The binder covered a mixed surface on an IrrE N-terminal-like domain-containing protein from Acidobacteriota. On one side lay a loop bearing aromatic and aliphatic side chains, which led into a short strand. On the other lay helices rich in glutamate, with histidine and arginine among them. Every structure and outcome described here was computed, so each change in binding is a prediction that no experiment has tested.

The target had the sequence MMKAFETANQVIETYGTRDCFIIAEKAGVKIVYENWHPVTIGEYDRKAKMIRVNLRALTENKYSKKAVIAHELGHFFAAEFNLSRIDEETFAVEFAKKLTNVDDGSI

The starting design, a minibinder of 91 residues, had the sequence SSEEERKRRGRAQFEKDLEKSDFSPEAKKAIRKFFEKMLNAETREDYIKYHKELVKVLEKLGLSDDEIAEGAKIIFKQTLPPDSMLFAGLQ

Structure prediction before any mutation:
């Protein structure tokens, strides 16, 4: 979705960085680390304005904290678009790719 | 609609995957129930709620962490976009 790429670019310009920890801090989004069943890596809790990161999932699957947080920031920034569940998840995936400059099959 | 076509294909593939699995009839019943709830969830909040409920049900049925992850993965494959690694990263 091109909206996610546009939003990621605007975020980078607004906050002057791609660093998801700095973006979260400046946007007022708290990051907490918890231990849940490892099938779920993380979530954005909109009611609490908080990213919850599952440490068990990171340990067991070798995900970086930055990858998880970038994805969940996508959910935070998606709020203004009133997206369906599926479109919001697609948005968060594309947002995180642009924010972290990751591509599955290219360099 | 393209959403209804996606759901139809998703249900067919979900059932194929579930029938190939070694889950007990009781676990399969729970996984089917929550698949429909999660497939039809209108909001992300409801989707997450149903997912957490499924995990608790499967824990109560005595499934191991690996078995729960396998059951959730069968659902995630048909209810999330292909690149949704953070929700389905264990799947």
């Amino acid at each position: 979705m091109m909206k996610a790429f546009e939003t990621a670019n605007q975020v980078i310009e607004t906050y002057g960085t791609r660093d998801c920890f700095i973006i979260a801090e400046k946007a007022g989004v708290k990051i907490v680390y918890e231990n849940w069943h490892p099938v779920t890596i993380g979530e954005y809790d909109r009611k609490a304005k908080m990213i919850r990161v599952n440490l068990r999932a990171l340990t067991e699957n070798k995900y970086s904290k930055k990858a998880v947080i970038a994805h969940e920031l996508g959910h935070f920034f998606a709020a203004e678009f009133n997206l369906s569940r599926i479109d919001e998840e697609t948005f968060a995936v594309e947002f995180a790719k642009k924010l972290t400059n990751v591509d599955d099959g290219s360099i | 609609s393209s959403e209804e076509e996606r759901k139809r294909r998703g249900r067919a593939q979900f059932e194929k995957d579930l029938e190939k699995s070694d889950f007990s009839p009781e676990a399969k019943k729970a996984i089917r129930k929550f698949f429909e709830k999660m497939l039809n969830a209108e909001t992300r909040e409801d989707y997450i709620k149903y997912h957490k409920e499924l995990v608790k049900v499967l824990e109560k049925l005595g499934l191991s962490d690996d078995e729960i992850a396998e059951g959730a993965k069968i659902i995630f494959k048909q209810t999330l976009p292909p690149d949704s690694m953070l929700f389905a990263g264990l799947q």

In the starting model, the binder's third and fourth helices lay against the target's loop from H37 to T40. Residues near the beginning of the third helix met the target's E72, H75, R85 and E89, while the binder's C-terminal segment reached toward the target's Y63 and V93. Each candidate was made from the current lead, initially this design, and was compared with it.

If F76Q was applied to the binder, binding was predicted to stay flat. F76, in the fourth helix, had packed against the target's V39, whereas the polar glutamine only grazed it. The binder's H51 came to rest against V39 instead, which may have offset the lost nonpolar contact. The starting design remained the current lead.

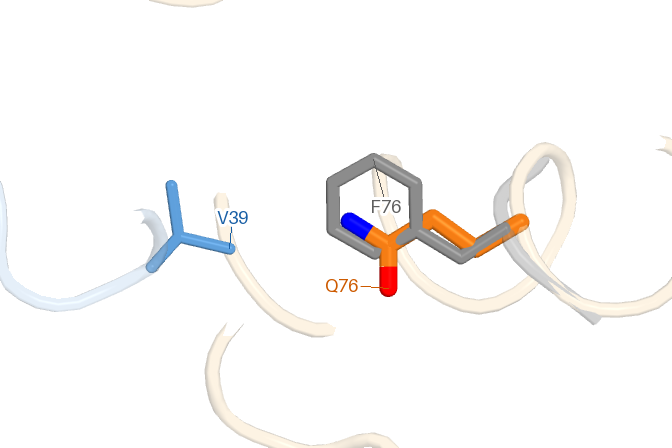
F76Q is shown beside the target's V39, with the old side chain in gray, the new one in orange and target residues in blue. Dashes in these pictures mark polar contacts in a single prediction; the description keeps to bonds found in a majority of the models.

With A41F, predicted binding weakened sharply, and the substitution was discarded. A41 sat in the loop before the third helix, where its backbone formed a hydrogen bond to the target's R85. The phenylalanine variant could not be placed on the target with confidence. A backbone bond depends on close approach of the main chain, so a bulky ring may have obstructed that approach or distorted the loop.

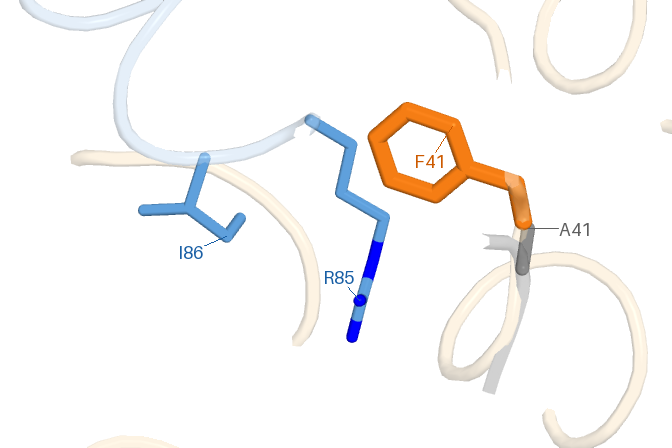
A41F is shown with the target's R85 and I86.

When E59N was introduced into the current lead, modelled binding held steady. E59, in the third helix, had only brushed the target's H37, and the shorter, neutral asparagine made no consistent contact. The negative charge apparently contributed little, and the lead was unchanged.

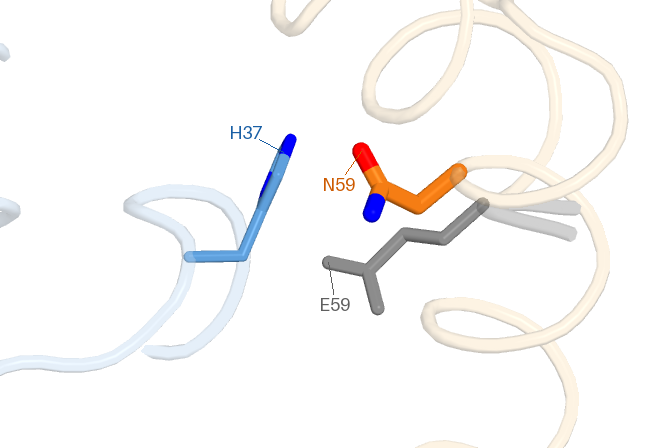
E59N is shown with the target's H37.

If the binder carried R44E, its binding was expected to remain about level. R44, early in the third helix, had formed salt bridges with the target's E72 and E89, and had both packed against and hydrogen-bonded to the target's H75. Glutamate kept only the packing and placed a negative charge near E89, while the binder's D83 lost its salt bridge to the target's K97. Arginine looked much better suited to this acidic patch, and the contacts did not explain why the reversal was tolerated. It was not adopted.

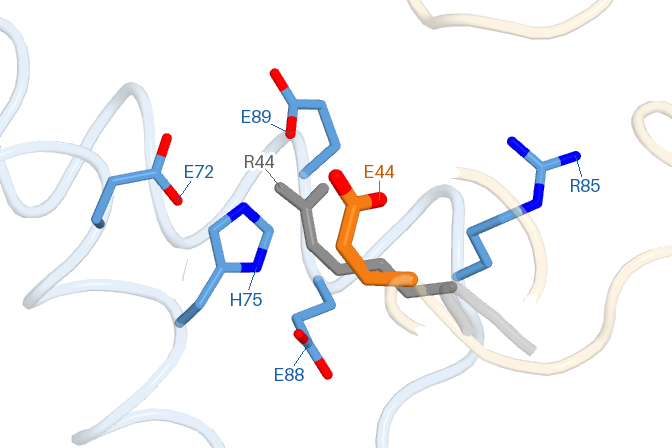
R44E is shown among the target's E72, H75, R85, E88 and E89.

With L90T, computed binding was essentially unchanged. L90, in the fifth helix, had lain at the fringe of the target's N61 and Y63, and threonine made no lasting contact. A hydrophobic side chain so lightly engaged probably had little to lose by becoming smaller and more polar. The lead kept its leucine.

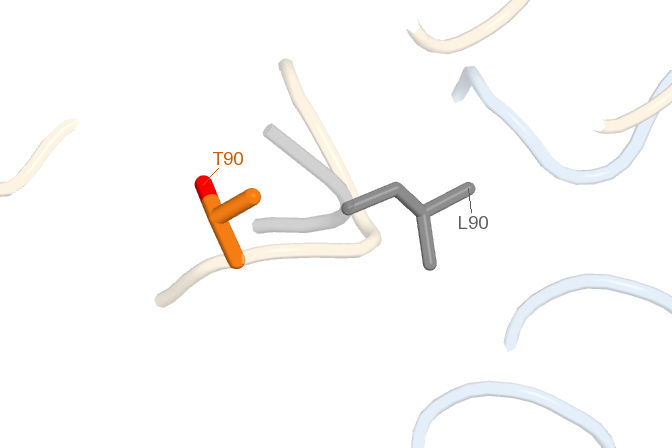
L90T is shown with the old binder laid onto the new pose, where no target residue is near enough to be drawn.

When A72G was introduced, predicted binding stayed much as before. The methyl group of A72, in the fourth helix, had just reached the target's V39, and glycine removed that contact. The binder's H51 also exchanged its hydrogen bond to the target's T40 for packing on V39. Although glycine tends to destabilize helices, no net cost was apparent, and the lead stayed the same.

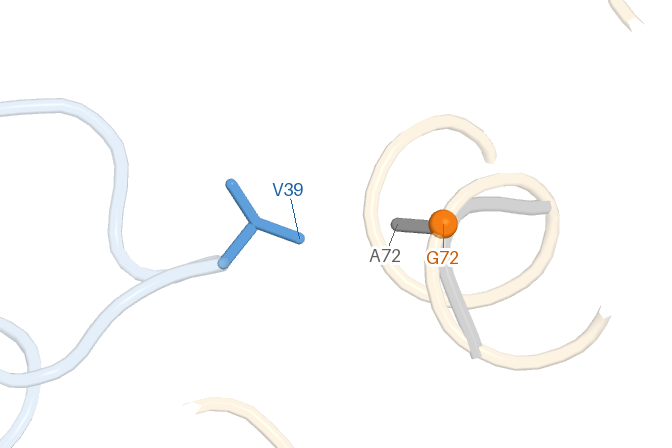
A72G is shown with the target's V39.

If D83E was applied, modelled binding neither rose nor fell appreciably. D83, in the loop before the fifth helix, had packed on the target's V93 and formed a salt bridge with the target's K97. The longer glutamate preserved the charge pairing but gave up the packing. This conservative exchange was not carried forward.

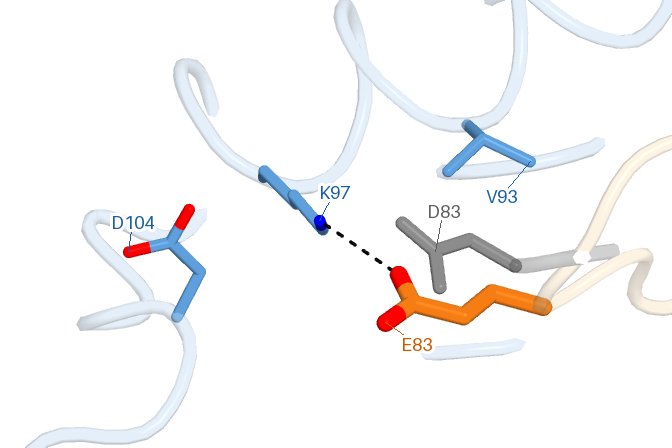
D83E is shown with the target's V93, K97 and D104.

With D83F, binding was predicted to hold steady. Phenylalanine could not pair with the target's K97, and its ring made only glancing contact with the target's V93. The salt bridge therefore seemed dispensable, and the added hydrophobic surface found little to rest against. The lead retained aspartate.

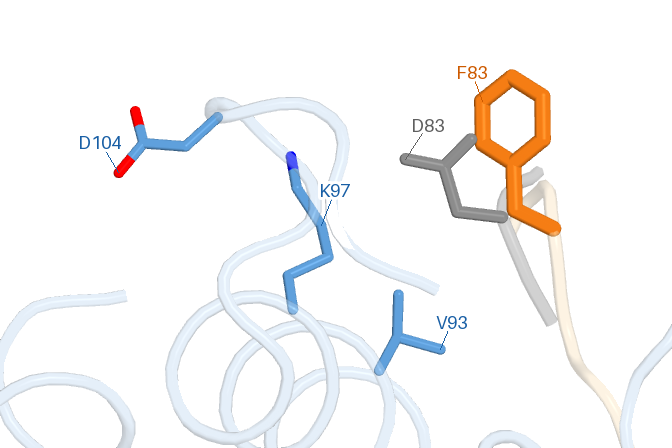
D83F is shown with the target's V93, K97 and D104.

When D83N was introduced into the current lead, computed binding again changed little, and the candidate was set aside. Asparagine, similar to aspartate in shape but uncharged, lost the salt bridge to the target's K97 and only skimmed V93. Elsewhere, the binder's D65 lost its backbone hydrogen bond to the target's H37. Since acidic, aromatic and neutral polar residues all fared alike, position 83 probably lay at a permissive edge of the interface.

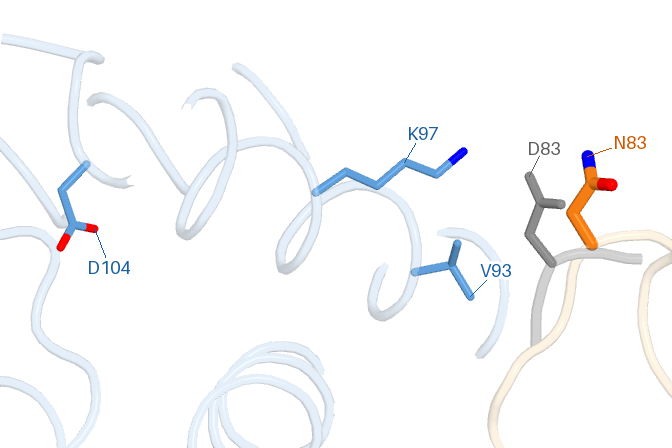
D83N is shown with the target's V93, K97 and D104.

If H51T was applied to the binder, binding was predicted to rise substantially. H51, in the third helix, had hydrogen-bonded to the target's T40, whereas the smaller threonine only brushed V39 and T40. The gains appeared at other binder residues: K52 packed on the target's W36, A72 packed on V39, and M85 made a backbone hydrogen bond to the target's Y63. The binder's D65 lost a hydrogen bond to the target's H37, and D83 lost its salt bridge to the target's K97. One plausible reading was that the histidine ring had held the binder off the target's loop, and that a compact side chain let its neighbours settle more favorably. This candidate became the current lead.

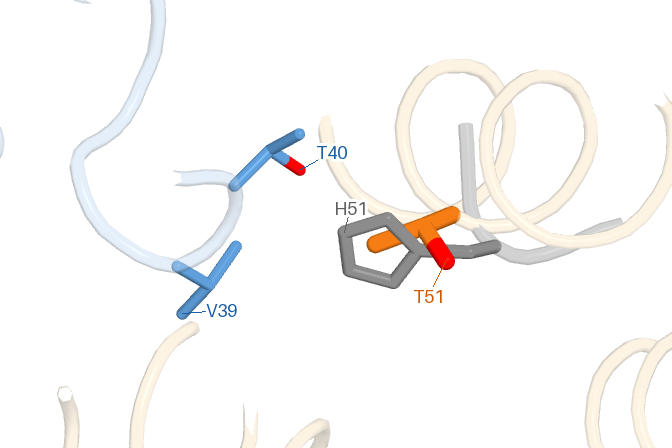
H51T is shown with the target's V39 and T40.

With F76Q, now made alongside T51, predicted binding improved. As before, glutamine made only marginal contact with the target's V39, where phenylalanine had packed. The binder's R44 gained a hydrogen bond to the backbone of the target's G42. Meanwhile, the binder's M85 lost a backbone hydrogen bond to the target's E89, and its L86 and L90 ceased to pack on the target's T40 and V39, respectively. These shifts did not clearly account for the gain. Because the same substitution had been neutral alongside H51, its benefit appeared to depend on position 51, perhaps through how the binder sat around V39. The current lead now carried H51T/F76Q.

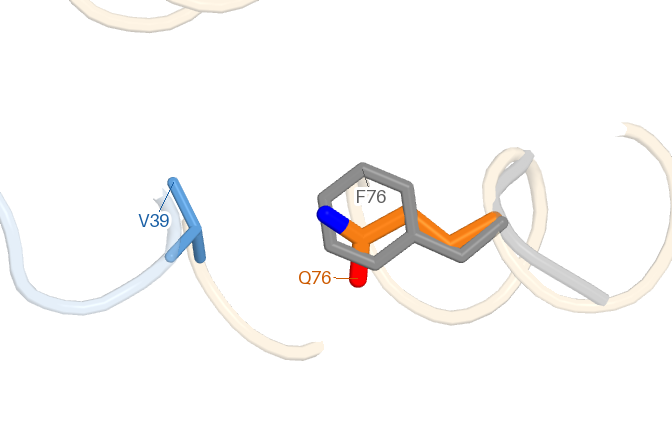
F76Q is shown with the target's V39.

When I68M was introduced into this lead, modelled binding declined steeply. Both isoleucine and methionine packed on the target's H37 from the fourth helix. The binder's V55 and L90 gained packing on the target's V39, while R44 lost its bond to the target's G42 backbone. These changes hardly explained so large a decline, though the branched isoleucine may have held a shape against H37 that the long, flexible methionine could not. Isoleucine was kept.

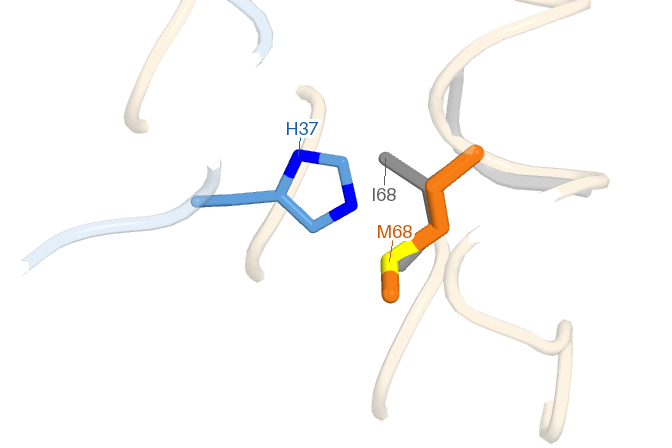
I68M is shown with the target's H37.

If Y47Q was applied, binding was expected to fall markedly. Y47, in the third helix, had packed on the target's R85. Glutamine still packed there and added a hydrogen bond, but the binder's M38 lost its backbone hydrogen bond to the same arginine. An aromatic ring offers arginine a broad face and the possibility of a cation–π interaction, so tyrosine may have held R85 in position for the binder's backbone. The substitution was rejected.

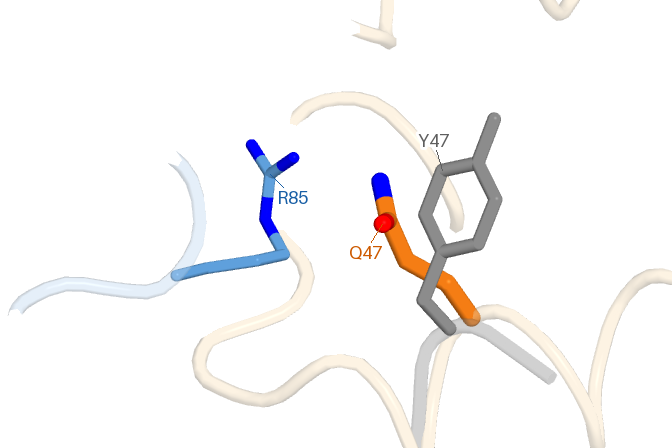
Y47Q is shown with the target's R85.

With T43W, computed binding weakened, and the lead was retained. T43, in the loop just before the third helix, had lightly touched the target's R85. Despite its size, tryptophan only grazed the target's N82 and R85, and the adjacent binder residue R44 lost its bond to the target's G42 backbone. Threonine often caps the start of a helix, so its replacement may have unsettled this junction without supplying useful packing.

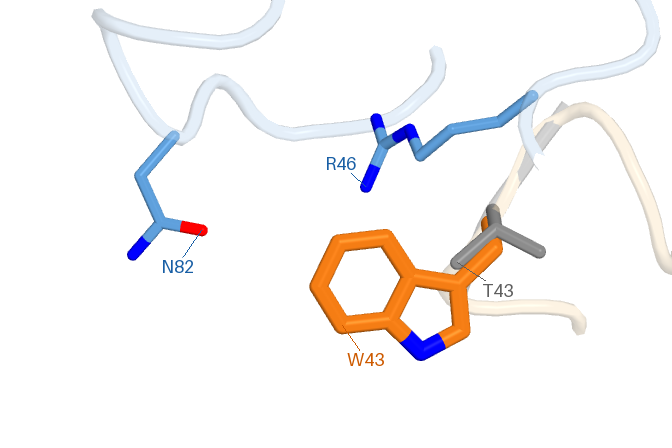
T43W is shown with the target's R46 and N82.

When V55Q was introduced into the current lead, predicted binding declined. V55, in the third helix, had packed on the target's H37, and glutamine reached both H37 and V39. The binder's T51 also gained packing on V39, and D83 recovered its salt bridge to the target's K97 and no longer lay close to the target's acidic E94. However, the binder's P81 lost its packing on the target's I86. The broader contact may have come at the price of confining a polar amide where a compact nonpolar group fitted better. Valine was retained.

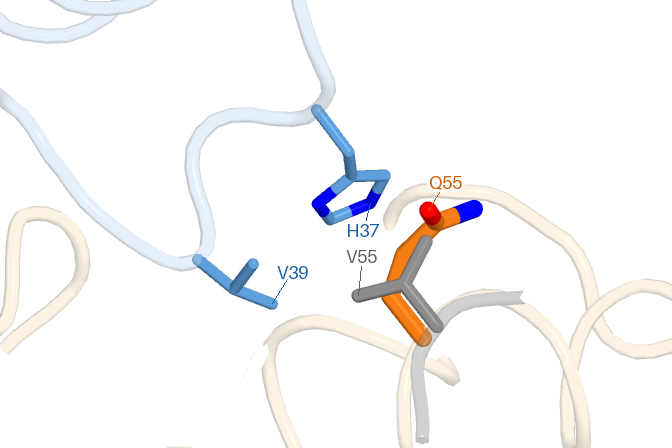
V55Q is shown with the target's H37 and V39.

If the binder carried K52A, binding was predicted to drop sharply. K52, in the third helix, had packed on the target's W36 and formed a salt bridge with the target's E43. With alanine, the model gave no reliable arrangement of the complex. Lysine seemed to suit this site by offering both a hydrocarbon stretch for the indole ring and a positive charge for the carboxylate, although removing them together could not show which mattered more. The lead was unchanged.

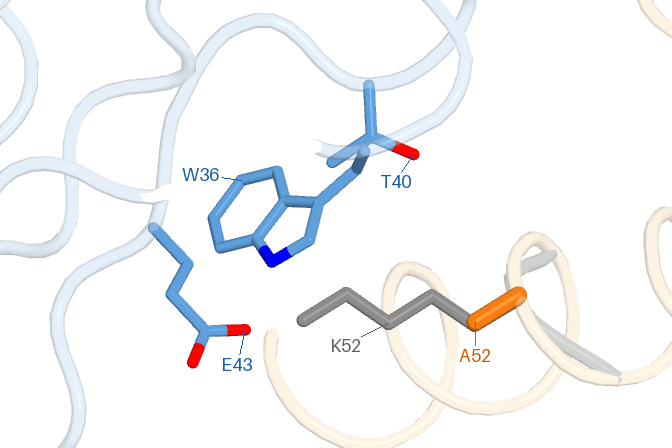
K52A is shown with the target's W36, T40 and E43, with the variant laid onto the earlier design's pose.

With A69R, modelled binding weakened. A69, in the fourth helix, had made only faint contact with the target's H37 and V39. Arginine packed on the target's P38 and V39 and formed a salt bridge with its E60, while the binder's M85 and L90 gained packing on the target's A67 and V39, respectively. The added contacts did not explain the decline, but fitting a long, charged side chain beside this loop may have carried a cost in strain or lost hydration. The candidate was not kept.

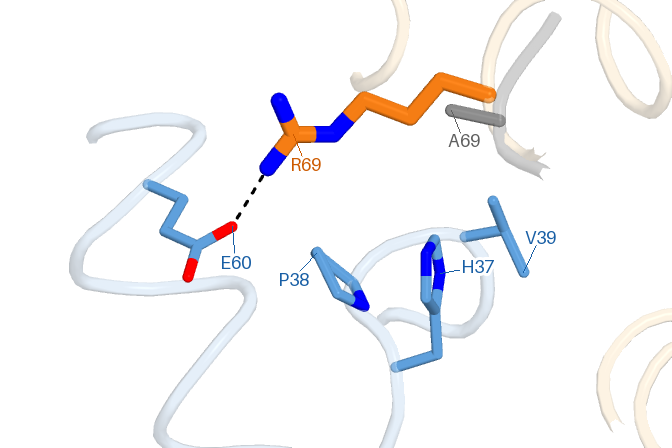
A69R is shown with the target's H37, P38, V39 and E60.

When E45R was introduced, computed binding held steady. E45, in the third helix, had formed a salt bridge with the target's R46 in the starting model, but in the current lead it only brushed the target's Y44 and R46. Arginine made no persistent contact, probably pointing into solvent, where its charge mattered little. The lead kept glutamate.

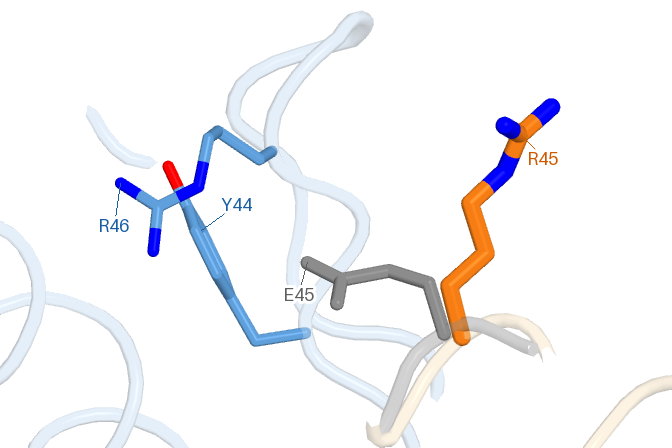
E45R is shown with the target's Y44 and R46.

The best design overall was therefore H51T/F76Q, which had a confidently modelled interface and was predicted to bind far better than the starting design. Its sequence was SSEEERKRRGRAQFEKDLEKSDFSPEAKKAIRKFFEKMLNAETREDYIKYTKELVKVLEKLGLSDDEIAEGAKIIQKQTLPPDSMLFAGLQ

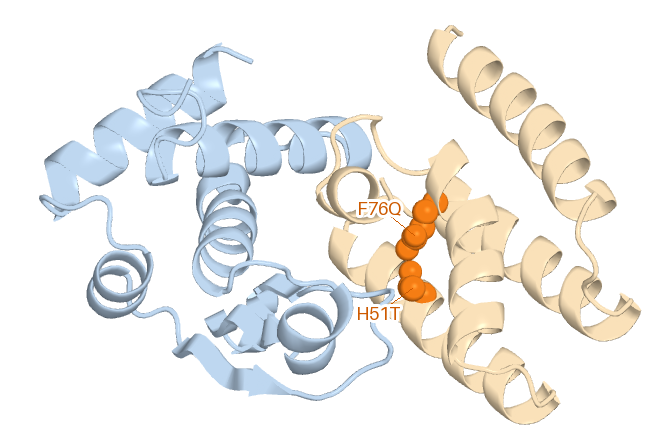
The whole final complex is shown with the target in pale blue, the binder in pale orange and the side chains that differ from the start as orange spheres.

Taken together, the predictions favored a binder that fitted closely at two regions of the target. Around the target's R85, they favored an aromatic side chain at binder position 47 and a small one at 41, with the backbones of the binder's M38, L39, A41 and T79 hydrogen-bonding to that arginine. Along the target's stretch from W36 to E43, they favored lysine at binder position 52 to engage both W36 and E43, and branched nonpolar residues at 55 and 68 against H37. Near the target's V39 and T40, they favored threonine over histidine at binder position 51, alanine over arginine at 69 and, once T51 was present, glutamine over phenylalanine at 76.

Binder positions 45, 59, 72, 83 and 90 tolerated the substitutions tried, as did 44 despite its extensive contacts, although all but 45 were varied only in the starting design. The predictions argued against bulky aromatics in the loop at binder positions 41 and 43, against losing Y47 or K52, and against longer, more flexible side chains at 55, 68 and 69, even where these added contacts with the target.